# Substitutions in a nanobody against a Roseivirga PqqD family protein

Target, a PqqD family protein from Roseivirga: MQRIHISKTELVSRNPEIIFSIIDNEVIIMDIKTDRYIQLDTIASDIWNILSEELSIENLCKILQAKYDVSEEECFEHVNSFLIEMWENNFIKIN

Starting nanobody (VHH): QVQLVESGGGLVQPGGSLRLSCAASGFPPGEFSRRNMGWFRQAPGQGLEAVAAIYALFGRTYYADSVKGRFTISRDNSKNTLYLQMNSLRAEDTAVYYCAAAGNSFGSAREWYAYWGQGTLVTVSS

Co-folded model of the target and the binder:
């Protein structure tokens, strides 16, 4: 199944089966399907940490805009693209 | 097949400026903008040095200490192109410069470069 967009009101959360650790405030995911470690950059790690709770992409962007100097449109565009790739890798769920 | 092609290298005097471009092709539509990208360089007899990186998320940038304040990385997602503006060039900046793209949108740009260009030579000399 291929997805190219997440609506503002769709709910996103971590896939609870994903094994990860945190080193120096960056998240490291063990990708069991590829037997690789994936280190998330600082902003990607912030998103992963926020997704400990299920929330809409709209609310996720509000939290990120409080910390980062980005427009609502830029935040939504970048976060949408990022979350779609995370979903493609089975790291998150969209409900 | 993904290809990265650098251009804009050449001979320049110390204190001069040069703008490198990296044209990307072969990415599926919309995928170029997802990629963390960077510039690396290799001087004669030296190892590969990370020069600058730009992250897909919010356009965050990284610069090596040796180039901070002189070089600026940027990208144009509508043209699938990465840039490196190099100002106040010094002889020590002489190197082959490589463009690189990460294999995904989440990893540190310094650790997970899957795609590499062939390089463009920059020579800073009187």
């Amino acid at each position: 199944m291929q997805r190219i967009h997440i609506s503002k009101t769709e709910l996103v959360s971590r896939n609870p089966e994903i094994i990860f650790s945190i080193i120096d405030n960056e998240v490291i995911i063990m990708d069991i399907k590829t037997d690789r470690y994936i280190q998330l950059d600082t902003i990607a790690s912030d998103i992963w940490n926020i997704l400990s709770e299920e929330l809409s992409i709209e609310n996720l962007c509000k939290i990120l805009q409080a910390k980062y100097d980005v427009s609502e449109e830029e935040c939504f565009e970048h976060v949408n693209s990022f979350l779609i790739e995370m979903w493609e890798n089975n790291f998150i769920k969209i409900n | 097949q993904v290809q990265l092609v650098e251009s804009g290298g050449g001979l320049v005097q110390p204190g001069g400026s040069l703008r490198l471009s990296c044209a990307a092709s072969g990415f599926p539509p919309g995928e170029f903008s997802r990629r963390n990208m960077g510039w690396f360089r290799q001087a004669p007899g030296q190892g590969l040095e990370a020069v600058a990186a730009i992250y897909a998320l919010f356009g965050r940038t990284y610069y090596a200490d040796s180039v901070k304040g002189r070089f600026t990385i940027s990208r144009d997602n509508s043209k699938n192109t990465l840039y490196l503006q190099m100002n106040s060039l010094r002889a020590e900046d002489t190197a082959v410069y490589y463009c690189a793209a990460a294999g995904n949108s989440f990893g540190s740009a310094r650790e997970w470069y899957a795609y590499w260009g062939q390089g463009t030579l920059v020579t800073v000399s009187s």

Residues are numbered sequentially along each chain, not by an antibody scheme. All structures and binding effects described here are computed, and none is measured.

## The site

The site spans target helices and the strand from Arg36 to Leu40. In the binder's CDR2 loop, Leu57 lies against target Ile43, Ala44, Ile47, His78 and Phe82. Binder Phe58 sits among target Ile43, Leu64, Tyr68, Val70, Cys75, His78 and Val79, and its backbone hydrogen-bonds to His78.

In CDR3, Phe106 meets target Ile38, Leu40, Phe82, Glu85, Met86 and Phe91, while the backbones of binder Phe106 and Ser108 pair with those of target Asp41 and Gln39. In CDR1, Arg34 forms a hydrogen bond with target Ser81 and a salt bridge with Glu88.

Each mutant is built on and compared with the current lead, initially the starting design.

## The aromatic contacts of CDR2 and CDR3

F58Y/G59A is predicted to weaken binding. Tyrosine brings a hydroxyl to a largely nonpolar pocket, and alanine adds a methyl where Gly59 only grazes target His78. Either could disturb the fit, but the mutant cannot be placed reliably on the target.

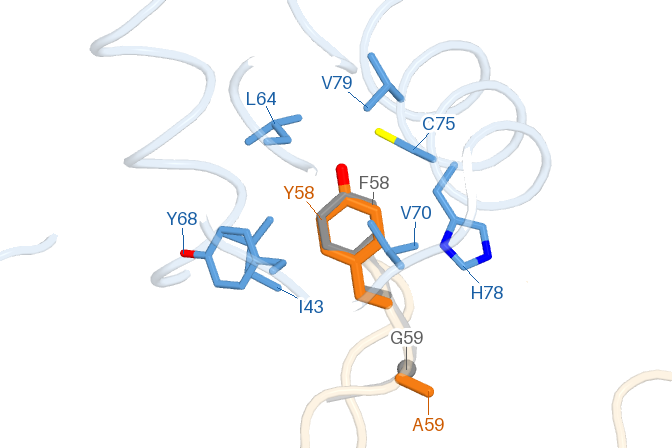
F58Y/G59A near target Ile43, Leu64, Tyr68 and His78, with old side chains in gray, new ones in orange and target residues in blue. Dashes in these pictures mark polar contacts in a single prediction; the text counts only contacts that most of the models share.

With F58G alone, computed binding goes down, and no dependable bound arrangement emerges. Glycine removes the ring that fills the pocket and makes the backbone more flexible, so lost hydrophobic burial is a likely cause.

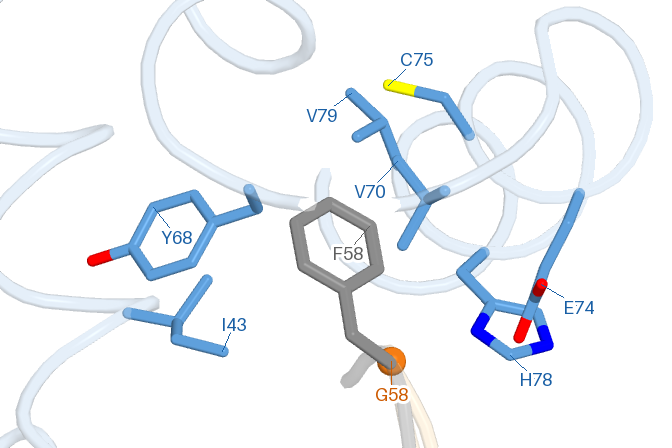
F58G laid onto the lead's pose, near target Ile43, Tyr68, Val70 and His78.

F106T/S108L leaves predicted affinity about the same, and the lead is retained. Thr106 keeps none of the phenylalanine's contacts, while Leu108 loses the backbone bond to target Gln39 and only brushes Tyr37. The contacts do not explain why these losses cost so little.

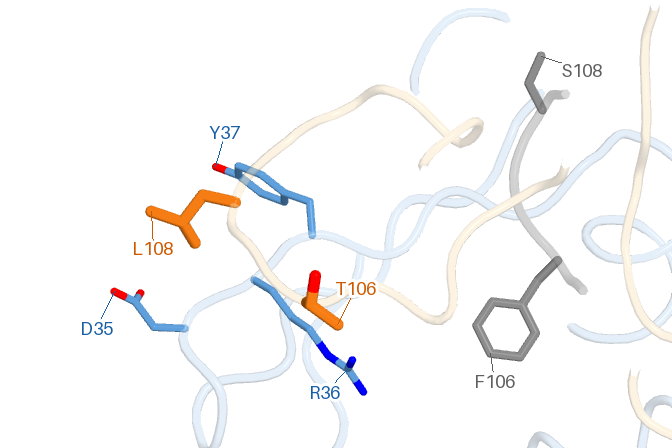
F106T/S108L near target Asp35, Arg36 and Tyr37, with the old binder laid onto the new pose.

## Contacts along the target helices

R34N/L57D underperforms in silico, and its placement is uncertain. Asparagine lacks the charge that pairs Arg34 with target Glu88, while aspartate puts a charge where Leu57 meets target Ile43, Ile47 and Phe82. Burying a carboxylate is usually costly, though the two effects are not separated here.

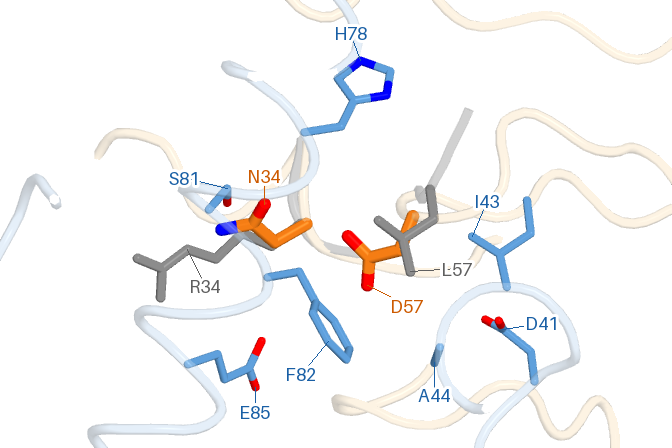
R34N/L57D laid onto the lead's pose, near target Ile43, His78, Ser81 and Phe82.

Predicted affinity is lower for L57M/F58Q, which has no well-defined binding position. Methionine keeps position 57 nonpolar but more flexible, and glutamine offers a polar amide to the pocket lined by target Leu64, Val70 and Val79. The amide seems the greater chemical mismatch.

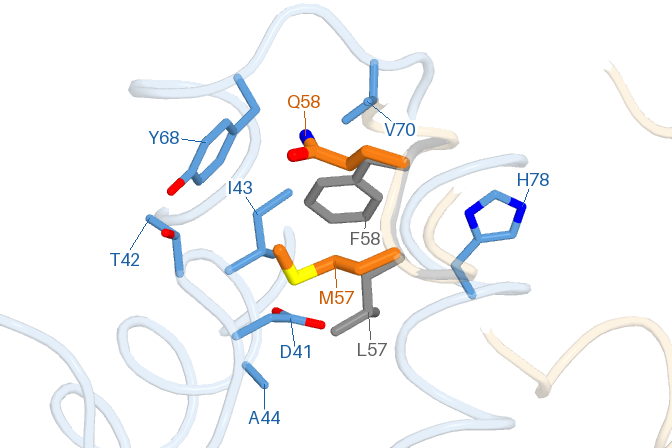
L57M/F58Q laid onto the lead's pose, near target Ile43, Ala44, Tyr68 and His78.

R34S/E111G performs on a par with the lead in silico and is not adopted. Ser34 gives up the salt bridge and hydrogen bond, only skimming target Ser81 and Glu85, and Gly111 loses a marginal contact with target Gln39. This suggests that the polar contacts of Arg34 are dispensable, as is common where water competes for them.

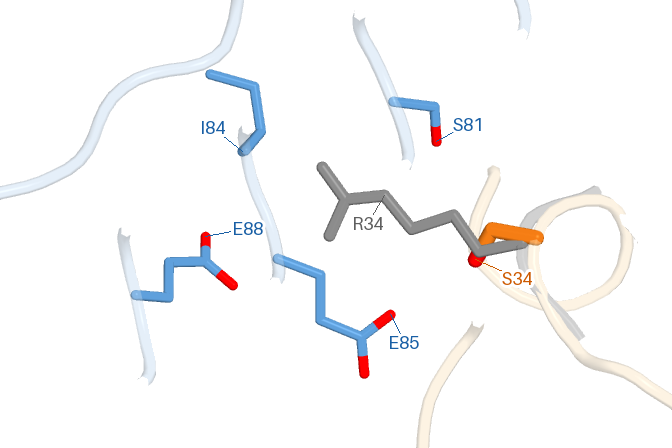
R34S beside target Ser81, Ile84, Glu85 and Glu88.

L57Y/F106I is predicted to impair binding. The original residues both touch target Phe82. Tyrosine may crowd the space that leucine fills, and branched isoleucine may fit poorly in place of a flat ring, but the modelled complex is too uncertain to show either.

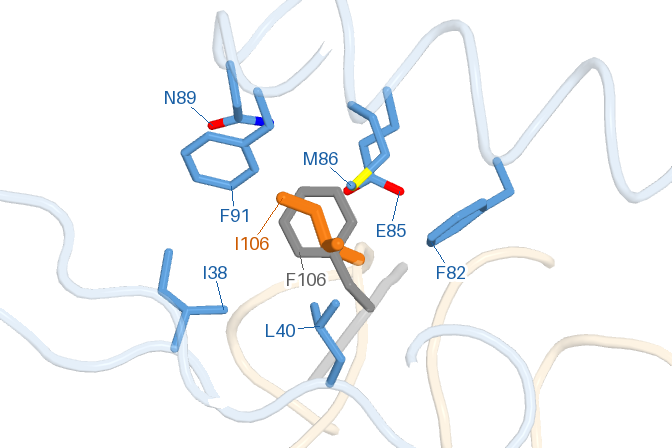
F106I among target Ile38, Leu40, Phe82, Met86 and Phe91.

Computed binding goes down with F58I/S105H, and the new contacts cannot be assigned. Isoleucine is hydrophobic but lacks the ring's reach toward target Leu64 and Tyr68. Histidine replaces a small serine that hydrogen-bonds to target Glu85, so either substitution could contribute.

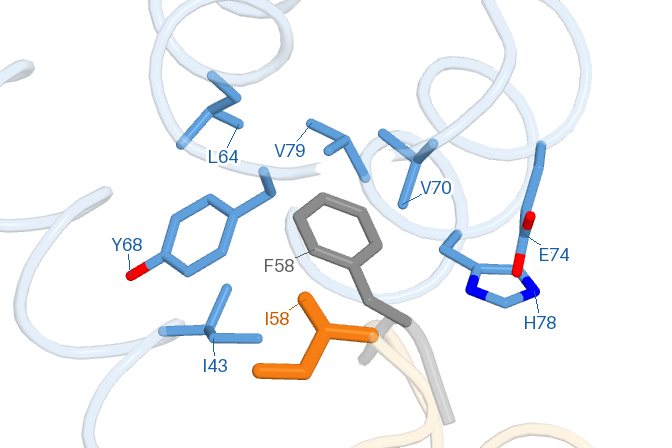
F58I laid onto the lead's pose, near target Ile43, Leu64, Tyr68 and Val79.

R34H/F58V underperforms in silico and finds no reliable position. Histidine is unlikely to keep the salt bridge to target Glu88, and valine would fill much less of the Phe58 pocket. Since position 34 tolerates serine in R34S/E111G, valine is the likelier cause.

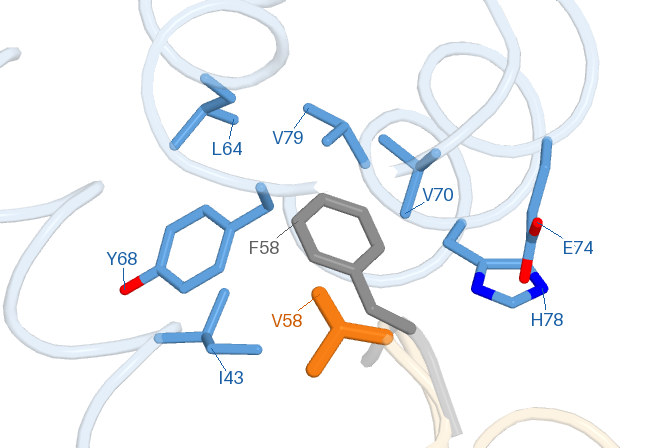
F58V laid onto the lead's pose, near target Ile43, Leu64, Val70 and His78.

F106L makes no clear difference to computed binding, so the lead keeps Phe106. Leucine still reaches target Ile38, Phe82, Glu85, Met86 and Phe91, although the Leu40 contact and the backbone bond to Asp41 disappear. This patch apparently does not require an aromatic ring.

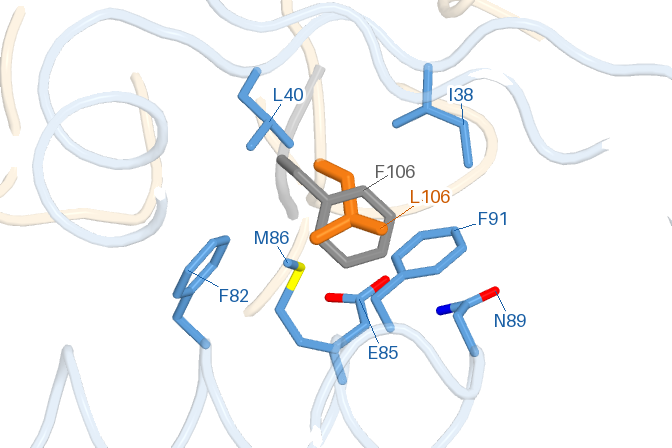
F106L among target Ile38, Leu40, Phe82, Met86 and Phe91.

For F58Q/S105R, predicted affinity is lower and the bound geometry is unresolved. Arginine could in principle pair with target Glu85, but it is far bulkier than the serine bonded there. Glutamine again removes the ring at position 58, a plausible cause shared with L57M/F58Q.

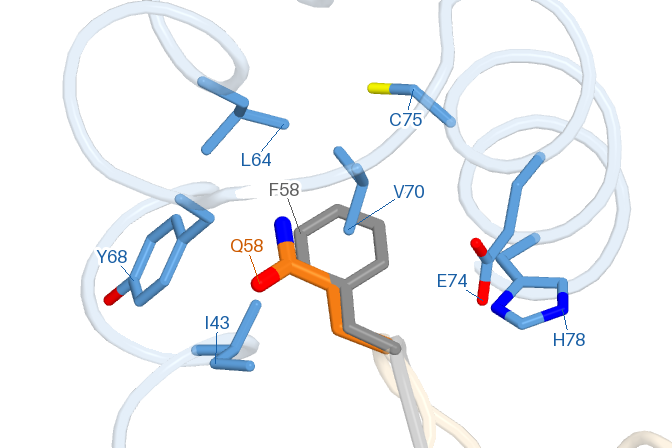
F58Q laid onto the lead's pose, near target Leu64, Tyr68, Cys75 and His78.

## CDR3 and the target strand

R110P outperforms the starting design in silico and becomes the current lead. Neither arginine nor proline makes a lasting target contact here, so contacts do not explain the gain. Proline restricts the backbone and may help hold CDR3 in a suitable shape.

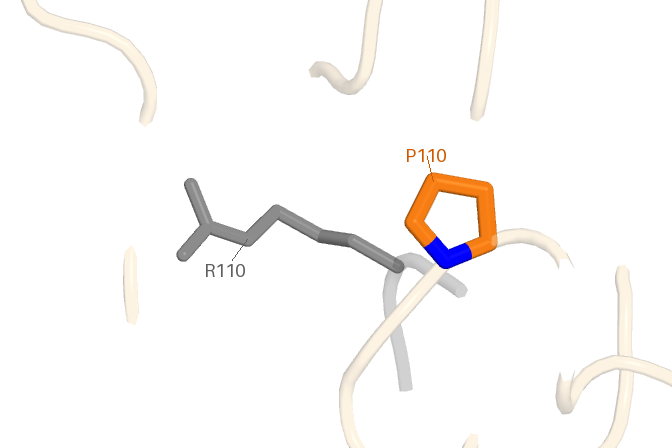
R110P, with no target residue close enough to be drawn.

With W112M, predicted affinity is essentially unchanged, and Trp112 stays. The tryptophan rests against target Tyr37 and Ile38, whereas methionine keeps only Ile38. A hydrogen bond gained between binder Ser108 and the target Gln39 backbone may offset the smaller surface.

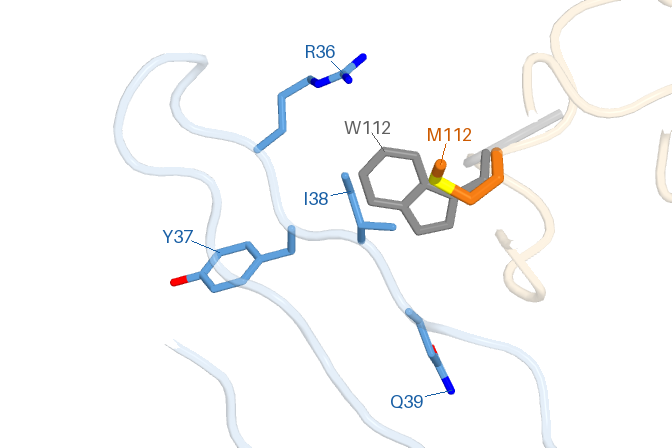
W112M beside target Arg36, Tyr37, Ile38 and Gln39.

G59D/S108I is predicted to strengthen binding, and both substitutions join the lead. Ile108 keeps the backbone bond to target Gln39 and adds packing against Gln39 and Asp41. Asp59 replaces a glancing contact with target His78 with a seemingly unfavorable approach to the like-charged Glu74.

Elsewhere, binder Leu57 gains contact with target Val79, and binder Trp112 bonds to the target Tyr37 backbone, while binder Asn36 loses a hydrogen bond to target Asp41. Added packing plausibly outweighs the costs, but neither substitution is tested alone.

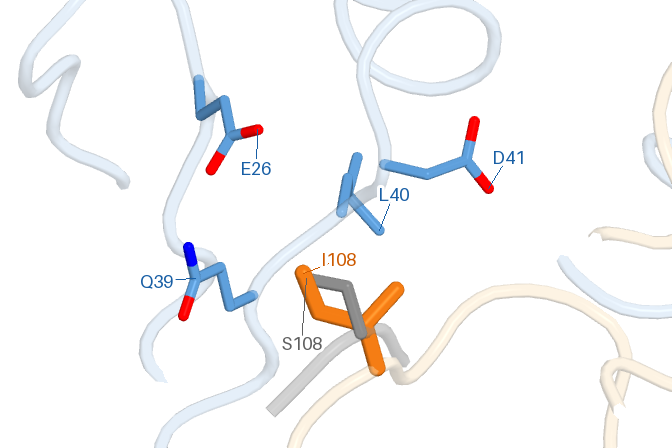
S108I beside target Glu26, Gln39, Leu40 and Asp41.

## Around the target's helical glutamates

Computed binding goes up with E31I/R34S, which becomes the current lead. Ile31 makes no persistent contact, but it removes a negative charge near target Glu85. Arg34, which by this stage only rests against target Ser81, gives way to a serine that scarcely reaches it. Binder Arg35 gains a salt bridge to target Glu85, so the pair may work by improving the local charge match.

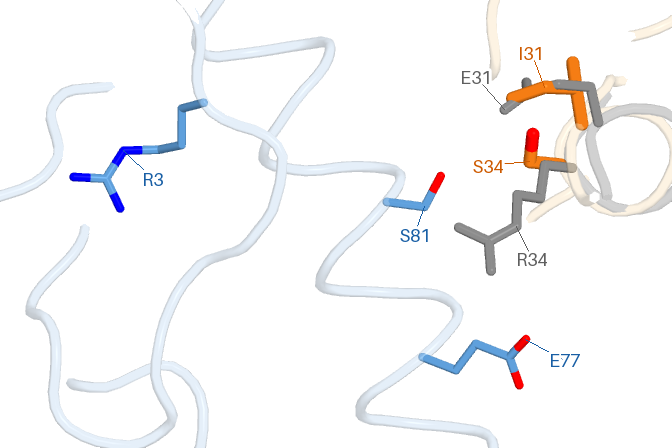
E31I/R34S with target Arg3, Glu77 and Ser81.

D59N/F106Y is predicted to impair binding and is not carried forward. Asn59 removes the like-charge pairing with target Glu74 and only grazes that residue and His78. Tyr106 keeps the ring's nonpolar partners, adds target Leu40 and turns a packing contact with target Asn89 into a hydrogen bond. These apparently favorable contacts do not explain the loss, though partly burying the hydroxyl may carry a cost.

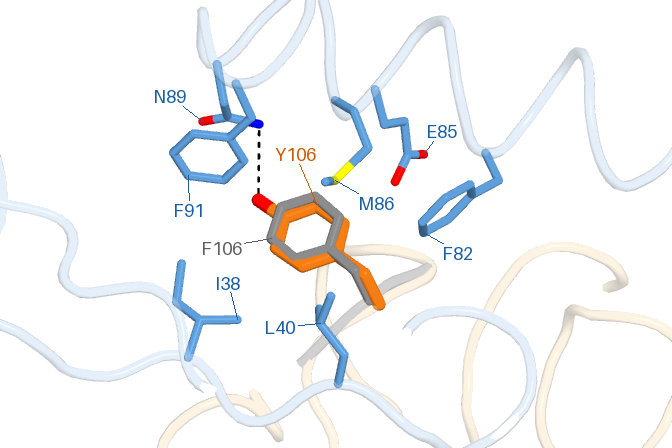
F106Y among target Ile38, Leu40, Phe82, Asn89 and Phe91.

## The whole interface

The best design carries E31I/R34S/G59D/S108I/R110P. It outperforms the starting design in silico by a large margin, and its interface is predicted with confidence.

Final nanobody: QVQLVESGGGLVQPGGSLRLSCAASGFPPGIFSSRNMGWFRQAPGQGLEAVAAIYALFDRTYYADSVKGRFTISRDNSKNTLYLQMNSLRAEDTAVYYCAAAGNSFGIAPEWYAYWGQGTLVTVSS

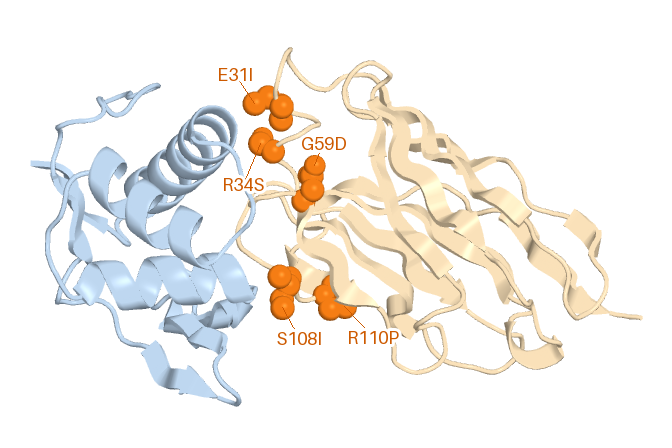
The final complex, with the target in pale blue, the binder in pale orange and side chains that differ from the start as orange spheres.

The predictions favor a hydrophobic CDR2 anchor, with Phe58 in the pocket formed by target Ile43, Leu64, Tyr68, Val70 and Val79, and Leu57 beside it. Every mutant that makes position 58 smaller or more polar underperforms, although only glycine is tested alone. Mutants replacing Leu57 also underperform, always alongside another substitution. At binder position 106, phenylalanine and leucine both suit the patch around target Phe82 and Met86, though the neutral threonine-containing mutant leaves the importance of that patch uncertain.

Around this core, the favored design pairs its backbone with target Gln39, adds nonpolar packing through Ile108 and Trp112, and has proline at position 110. It meets target Glu85 with binder Arg35 and Ser105 and has no acidic residue at position 31, while Arg34 is dispensable. The predictions chiefly argue against emptying the Phe58 pocket or bringing polar groups into the CDR2 anchor, and against assuming that an extra hydrogen bond means a better design.